Target, a PPOX class F420-dependent oxidoreductase: MNIPEIENNNELNQLKGGTHISIKTFRKSGEEASTPVWFLEENDKYYVCTGGSSFKVRRIRNNPKVEIAANDSGGGLKGEYFKGEARIMEKTKVDQIYGLFRKKYSSFRLWNFFANLGKKEEKKHLYLEITLK

Starting minibinder: DEEDEEDIDDLYEMFMQSLGEYSPDERAELFAGFQALLANGPSAVLTRRQRRAMRRWARRRPRRTRRKMRRILRRTR

Predicted starting complex, target first:
């Protein structure tokens, strides 16, 4: 009898599904900050759409290390934080990810439109791509 | 303080995510309240209507978000 293959992605199943994760970012002092965000998973990467001038983006520009954790329906942490790195996606490469967000969140189109209204380009929504380590 | 400014930014992002739940008239009071918070921080002066709308909005949010909004509102005038 062959030993069955060991499934070691059980920890990551916490990040499958759900509406929000908590994203942990780090201040220059090393102090952490944690924020709930909409997210999606595609091809083992995680994506977040957020304001370009938000505090989390400012921290990521200085320090790309992040941690993400699944949220339960009440907004609390469902499990552990997973370490990763965030990068800001090039605007020319976001169309596919925008489409995926529209499929996952029925209100995404309205949210994105009103969030960007009247803002300078650099302050509009941007997309983070998070790779777990 | 920095924590309050960050919490206001986070709350505003959550509000904008919820726009589909509200009619244009309902959004107007919420938007005005959040704009006051973004401009003035927790020292913002909010009308009775704005404060009431924001409390009502917060009741429909996850518990962590609800606590943040209540804490910020207690510091406003």
């Amino acid at each position: 009898m062959n030993i069955p293959e060991i499934e070691n992605n059980n920890e990551l199943n916490q990040l499958k599904g759900g509406t929000h994760i908590s994203i942990k970012t780090f201040r220059k002092s090393g102090e952490e900050a944690s924020t709930p965000v909409w997210f999606l998973e595609e091809n083992d990467k995680y994506y977040v759409c957020t304001g370009g001038s938000s505090f989390k983006v400012r921290r990521i520009r200085n320090n790309p290390k992040v941690e993400i954790a699944a949220n339960d329906s009440g907004g609390g942490l469902k499990g552990e934080y997973f370490k990763g790195e965030a990068r800001i996606m090039e605007k020319t490469k976001v169309d596919q990810i925008y489409g995926l967000f529209r499929k996952k969140y029925s209100s995404f189109r309205l949210w994105n439109f009103f969030a960007n209204l009247g803002k300078k380009e650099e302050k509009k929504h941007l997309y983070l791509e998070i790779t777990l380590k | 303080d920095e924590e309050d400014e960050e919490d206001i930014d986070d709350l505003y992002e959550m509000f904008m995510q919820s726009l589909g739940e509200y009619s244009p008239d309902e959004r107007a009071e919420l938007f005005a309240g959040f704009q006051a918070l973004l401009a003035n921080g927790p020292s913002a002066v909010l009308t009775r209507r704005q404060r009431r709308a924001m409390r009502r909005w917060a009741r429909r949010r996850p518990r962590r978000t609800r606590r943040k909004m209540r804490r910020i509102l207690r510091r406003t005038r």

The site combined a helical patch of the target around Phe55 and Lys56, strands carrying Thr35 and Trp38, a helix bearing Trp111 and Phe114, and a glycine-rich loop around Gly74. The starting binder covered most of it with helix 1 and reached the loop with Arg63 and Arg64. All structures and binding outcomes here were computed, not measured. Mutations always refer to the binder.

## Design 1: E6D and F31V

E6D with F31V gave higher predicted affinity than the start and became the current lead. In helix 1, Asp6 kept the glutamate's salt bridges to target Arg27 and Arg59 and its contact with Phe55. Nearby, binder Asp9 gained a hydrogen bond to the Phe55 backbone, and Asp10 a salt bridge to target Lys56. The shorter acid may have let the helix settle better, although F31V, in helix 2 and without steady target contact, could also have contributed.

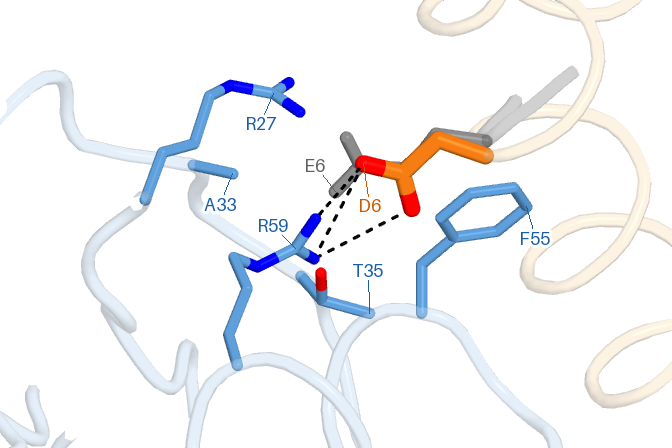
E6D near target Arg27, Phe55 and Arg59, with the old side chain gray, the new one orange and target residues blue. In every panel, a dashed line is a polar contact in that particular model; the description keeps to bonds found in a majority of the models.

## Design 2: E13T

With E13T, predicted affinity was far lower. Glu13 in helix 1 had hydrogen-bonded to target Thr50 and the Gly51 backbone, formed a salt bridge with Lys56 and rested against Trp111. Threonine is shorter and uncharged, so it probably could not maintain that network, and the binder could not be placed reliably.

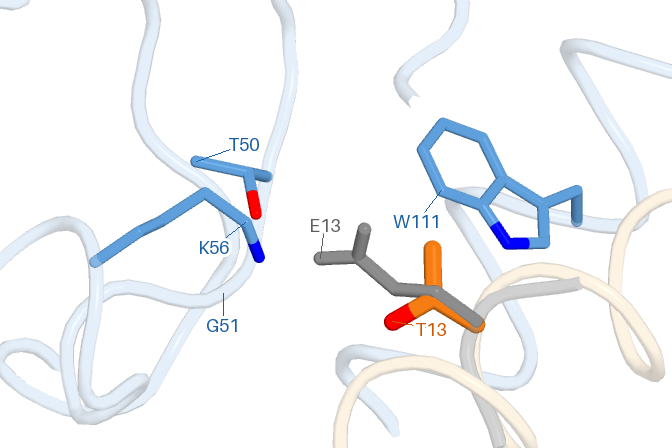
E13T laid onto the earlier pose, with target Thr50, Gly51, Lys56 and Trp111.

## Design 3: E13I and R64K

E13I plus R64K left predicted affinity about the same, so the current lead stayed. The binder took a different pose, with Ile13 against target His20, Val37 and Trp38. In helix 4, Lys64 made no steady contact, whereas the arginine had hydrogen-bonded to the target's Gly75 backbone. New nonpolar contacts may have offset the lost polar ones.

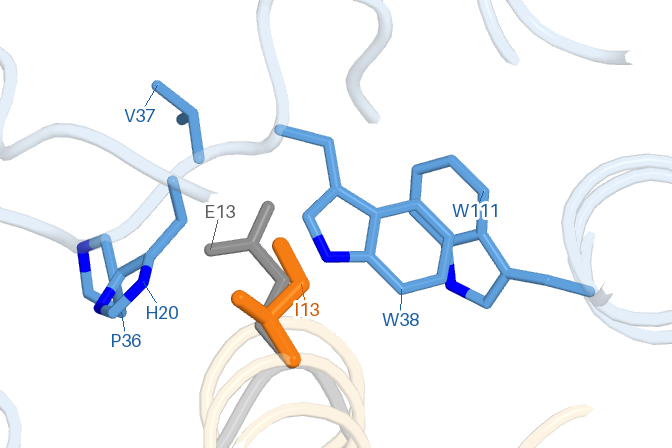
E13I with the old binder laid onto the new pose, near target His20, Val37 and Trp38.

## Design 4: E5L and P62D

The predicted effect of E5L with P62D was positive, and both were carried forward. Leu5 in helix 1 lay against target Phe55, as the glutamate had, and loop residue Asp62 touched target Gly75, as the proline had. Binder Asp10 lost its hydrogen bond to target Thr35. Leucine may suit an aromatic neighbor better, or replacing proline may have freed the loop, but the contacts did not explain the gain.

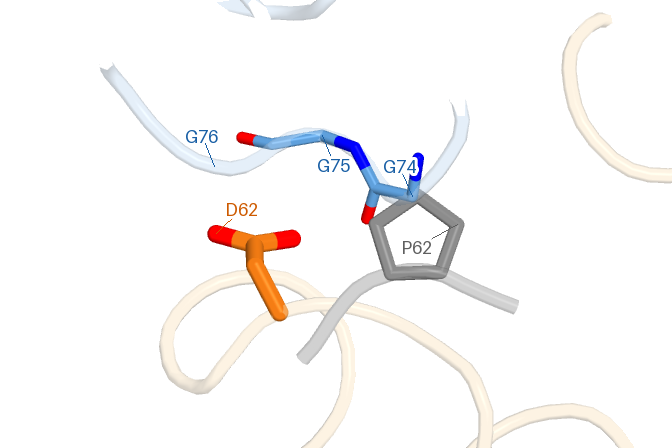
P62D beside target Gly74, Gly75 and Gly76.

## Design 5: Q17N and R61M

Combining Q17N and R61M made predicted affinity much lower. Gln17 in helix 1 had touched target Trp38 and Trp111, while loop residue Arg61 had no steady partner. No dependable pose emerged. Asparagine may have been too short to reach the tryptophans, though the methionine could also have been responsible.

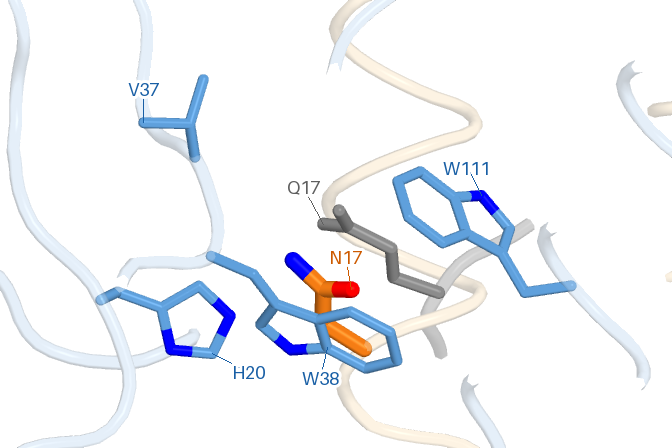
Q17N near target His20, Val37, Trp38 and Trp111.

## Design 6: R61F

R61F alone had a negative predicted effect. Where the arginine had made no lasting contact, Phe61 only grazed target Gly74, and binder Arg64 gained a hydrogen bond to target Tyr81. The ring apparently found little to bury itself against, but these small changes did not clearly account for the decline.

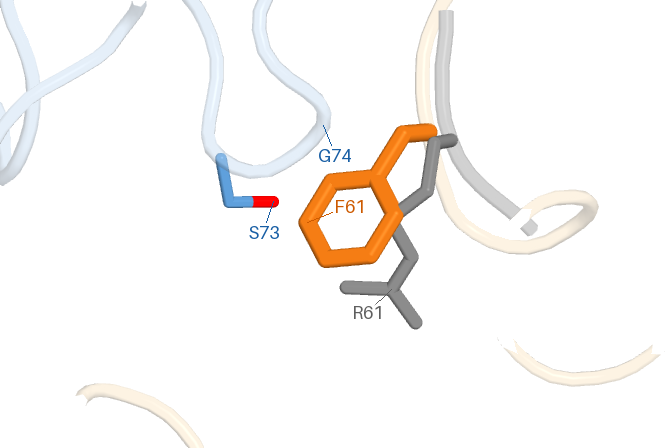
R61F beside target Ser73 and Gly74.

## Design 7: D6E

Restoring glutamate with D6E lowered predicted affinity. Position 6 kept its contacts with target Arg27, Arg59 and Phe55, but others changed. Binder Asp10 traded its salt bridge with target Lys56 for a hydrogen bond to Thr35. Binder Glu13 lost contact with target Trp111 and binder Lys68 with the target's Ser34 backbone, while binder Met16 gained target Trp111 and Phe114. This single reversal favored aspartate, perhaps because side-chain length set how the rest of the helix sat.

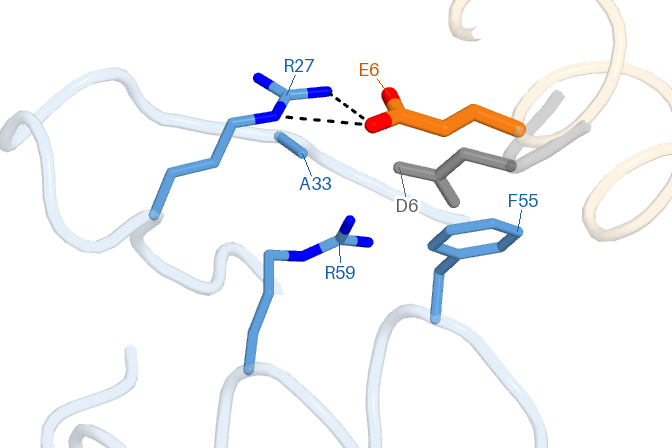
D6E near target Arg27, Phe55 and Arg59.

## Design 8: E13T

E13T, now made alongside Leu5 and Asp62, raised predicted affinity and became the current lead. The pose shifted, and position 13 exchanged target Thr50, Lys56 and Trp111 for Pro36, Val37 and Trp38, a largely nonpolar surface that plausibly suited a small branched side chain.

Binder Glu2 gained a salt bridge to target Arg58, and binder Asp10 reached target Pro36. Asp6 gave up both arginine salt bridges and hydrogen-bonded to the Phe55 backbone, while Leu5 left Phe55. The same mutation had been strongly negative in design 2, so its predicted benefit depended on E5L, P62D or both, perhaps because they made this pose accessible.

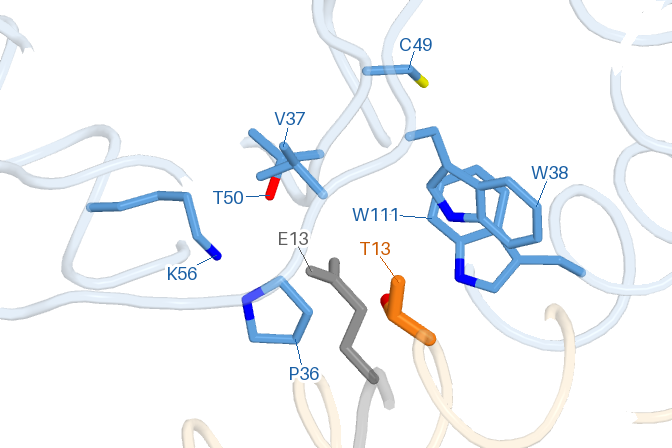
E13T among target Pro36, Val37, Trp38, Thr50, Lys56 and Trp111.

## Design 9: D6E and R61F

Predicted affinity fell sharply with D6E and R61F together, and the binder's position became uncertain. In the current lead, Asp6 bonded to the target's Phe55 backbone, while Arg61 now hydrogen-bonded to the target's Ser73 backbone and lay along Gly74. The pair may therefore have disturbed two separate anchors.

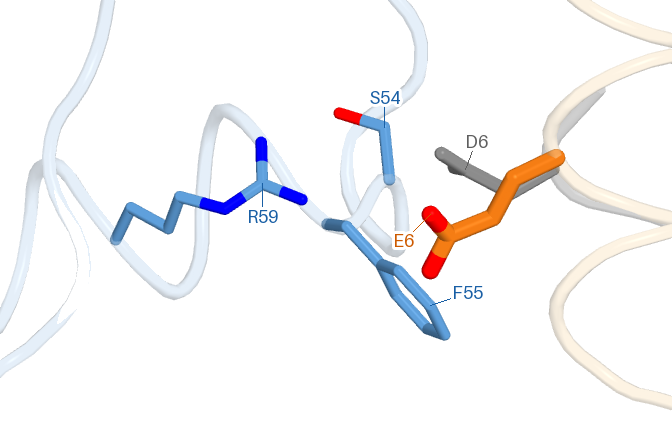
D6E laid onto the earlier pose, with target Ser54, Phe55 and Arg59.

## Design 10: R60S and R61Y

R60S with R61Y had a strongly negative predicted effect and yielded no trustworthy pose. Arg60 in helix 3 had only brushed target Gly74, whereas Arg61 had bonded to the Ser73 backbone. A rigid tyrosine may have been unable to copy arginine's reach, though the mutations were not separated and together removed two positive charges.

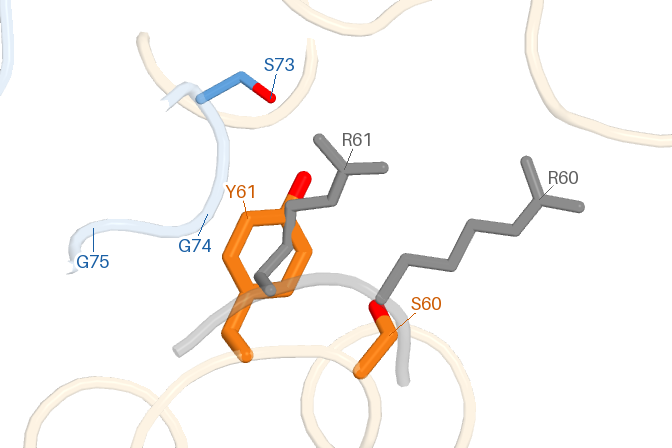
R61Y and R60S near target Ser73, Gly74 and Gly75.

## Design 11: P42V and R61F

For P42V plus R61F, predicted affinity was far lower, with no reliable placement. Pro42 sat in a binder loop without steady target contact, so any effect there was probably through the fold. Losing Arg61's hold on target Ser73 and Gly74 was the more direct explanation.

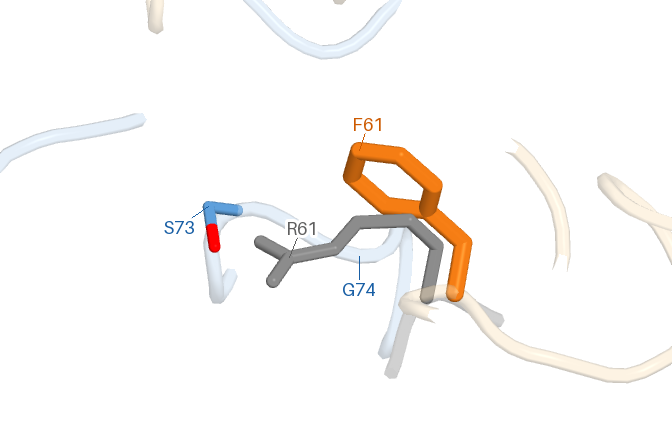
R61F near target Ser73 and Gly74.

## Design 12: D6E

D6E by itself lowered predicted affinity greatly. Glu6 lost the hydrogen bond to the target's Phe55 backbone and regained salt bridges to Arg27 and Arg59 as the pose shifted. Binder Leu5 and Asp9 picked up contacts around Phe55, but Glu2 lost target Arg58, and Asp10 lost target Pro36 and Lys56. The longer acid seemed to draw the helix back toward its earlier arrangement, where new salt bridges did not repay the losses.

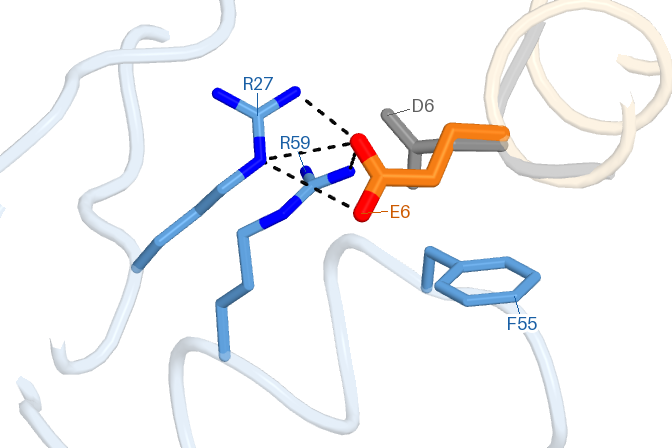
D6E with the old binder laid onto the new pose, near target Arg27, Phe55 and Arg59.

## Design 13: D6E and M16L

The predicted effect of D6E with M16L was negative. The pose shifted, and Glu6 again paired with target Arg27 and Arg59. Met16 in helix 1 had nestled among target Trp38, Ser107, Leu110 and Trp111, whereas Leu16 touched Phe114 and Ala115. Binder Tyr12 also lost target Trp111, and Asp10 lost Pro36 and Lys56. The drop was smaller than with D6E alone, so leucine may have suited the shifted pose, but it was never tested with Asp6.

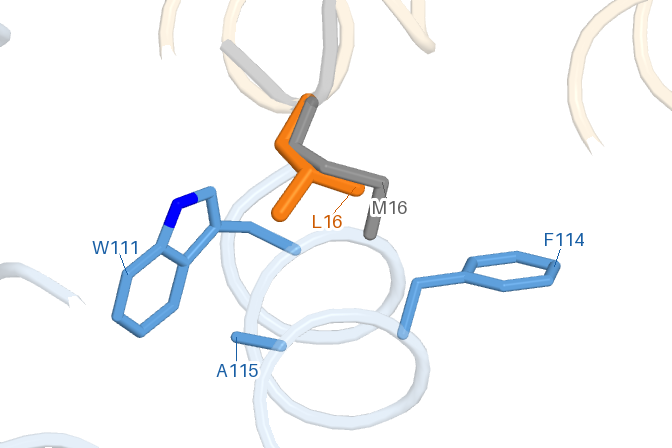
M16L with the old binder laid onto the new pose, near target Trp111, Phe114 and Ala115.

## Design 14: R61F

On its own, R61F made predicted affinity much lower and left the pose unresolved. Phenylalanine's side chain cannot hydrogen-bond to the target's Ser73 backbone as arginine's can. The penalty exceeded that in design 6, consistent with Arg61 having since become an anchor, and this mutation alone could have accounted for designs 9 and 11.

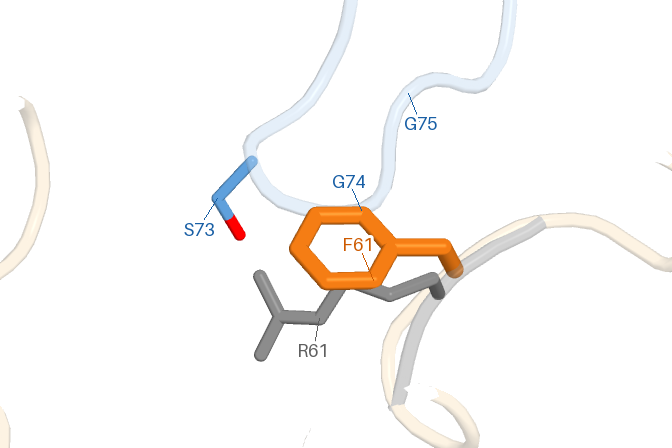
R61F laid onto the earlier pose, with target Ser73, Gly74 and Gly75.

## Design 15: M14R and Q35L

M14R and Q35L together had a large negative predicted effect. Arg14 in helix 1 still touched target Pro36, and Leu35 in helix 2 still touched target Phe114. However, binder Tyr12 lost Phe114 and binder Arg61 lost contact with Gly74. Placing a charge against the nonpolar proline may have been costly, but the contacts only partly explained so large a drop.

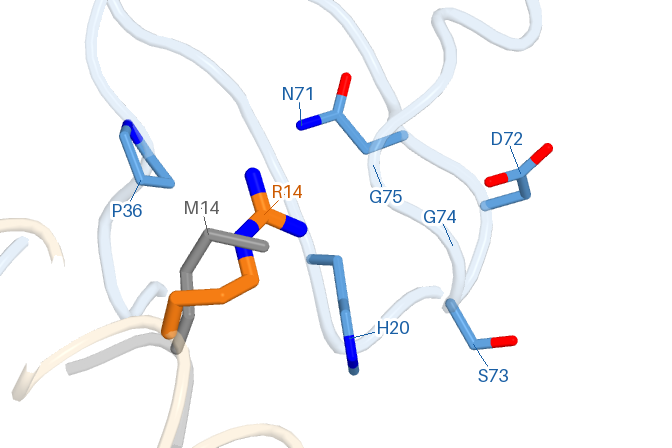
M14R near target His20, Pro36 and the loop from Asn71 to Gly75.

## Design 16: M14A and L38A

Predicted affinity was far lower after M14A and L38A, and no convincing pose remained. Binder Met14 had covered target Pro36, and binder Leu38 in helix 2 had met target Phe114. Alanine removed most of both nonpolar side chains, which could have weakened the interface, the binder's fold or both.

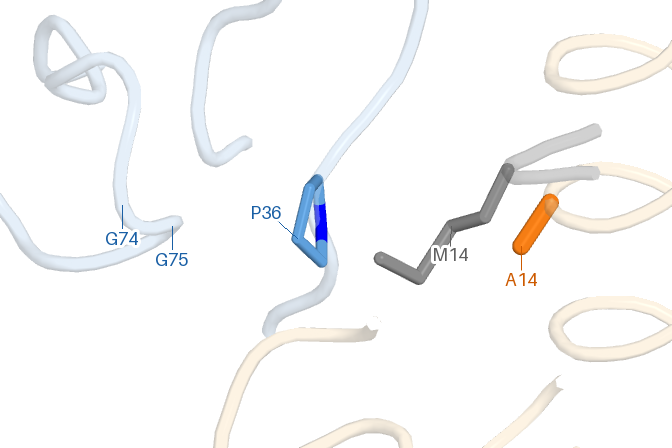
M14A near target Pro36, Gly74 and Gly75.

## Design 17: D6S and D62E

D6S paired with D62E was strongly negative in predicted effect, and the binder could not be positioned with confidence. Serine removed the charge beside target Phe55. Asp62 had touched target Gly75 and formed a backbone-to-backbone hydrogen bond with Gly74. Glutamate could in principle keep that bond but might alter the loop's shape, so either mutation could have been responsible.

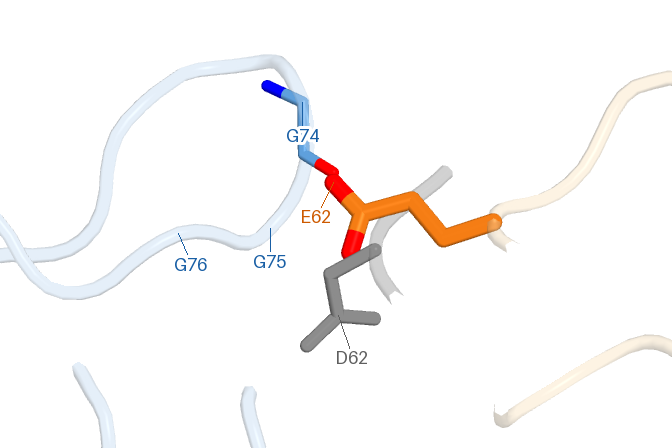
D62E beside target Gly74, Gly75 and Gly76.

## Design 18: D6F and T13V

With D6F and T13V, predicted affinity was much lower. The pose shifted, and Phe6 left target Phe55 for Thr35. Val13 kept target Pro36 and Val37 but lost Trp38. Binder Asp4, Leu5 and Asp7 found new contacts, while Glu2 lost target Phe55 and Arg58, and Asp10 lost Pro36. Since valine resembles threonine in shape, the bulky ring seemed the likelier cause, although neither was tested alone.

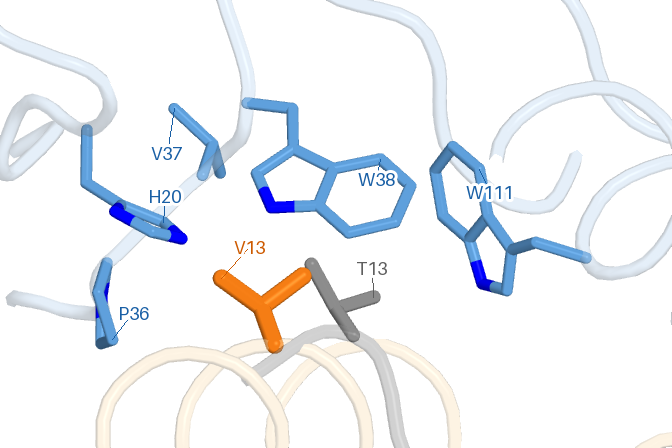
T13V near target Pro36, Val37 and Trp38.

## What the predictions favor

Design 8 was the best overall. It carried E5L, E6D, E13T, F31V and P62D, with a confidently modelled interface and far higher predicted affinity than the start.

Final sequence: DEEDLDDIDDLYTMFMQSLGEYSPDERAELVAGFQALLANGPSAVLTRRQRRAMRRWARRRDRRTRRKMRRILRRTR

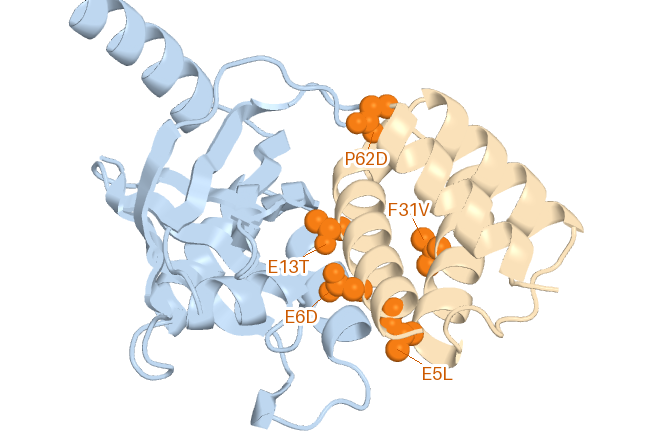
The final complex, with the target pale blue, the binder pale orange and side chains that differ from the start as orange spheres.

The predictions favor an acidic start to helix 1, with Glu2 facing target Arg58, Asp10 facing Lys56, and a short aspartate at position 6 against Phe55. Further along, they favor a small threonine at 13 over target Pro36, Val37 and Trp38, though that gain appeared only with Leu5 and Asp62 present.

Larger side chains covered the nonpolar surface. Binder Met14 met target Pro36, and Met16 and Gln17 met Trp38, with Gln17 also bonding to the Val37 backbone. Binder Tyr12, Gln35 and Leu38 gathered around target Phe114. None of these was mutated alone, so their individual importance is uncertain. At the target's glycine-rich loop, the predictions favor backbone hydrogen bonds from binder Arg61 and Asp62.

The clearest things to avoid are glutamate at 6 and phenylalanine at 61, each of which lowered predicted affinity alone. Shortening residues 14, 17 or 38, or putting a charge at 14, was also unfavorable, though only tested in pairs.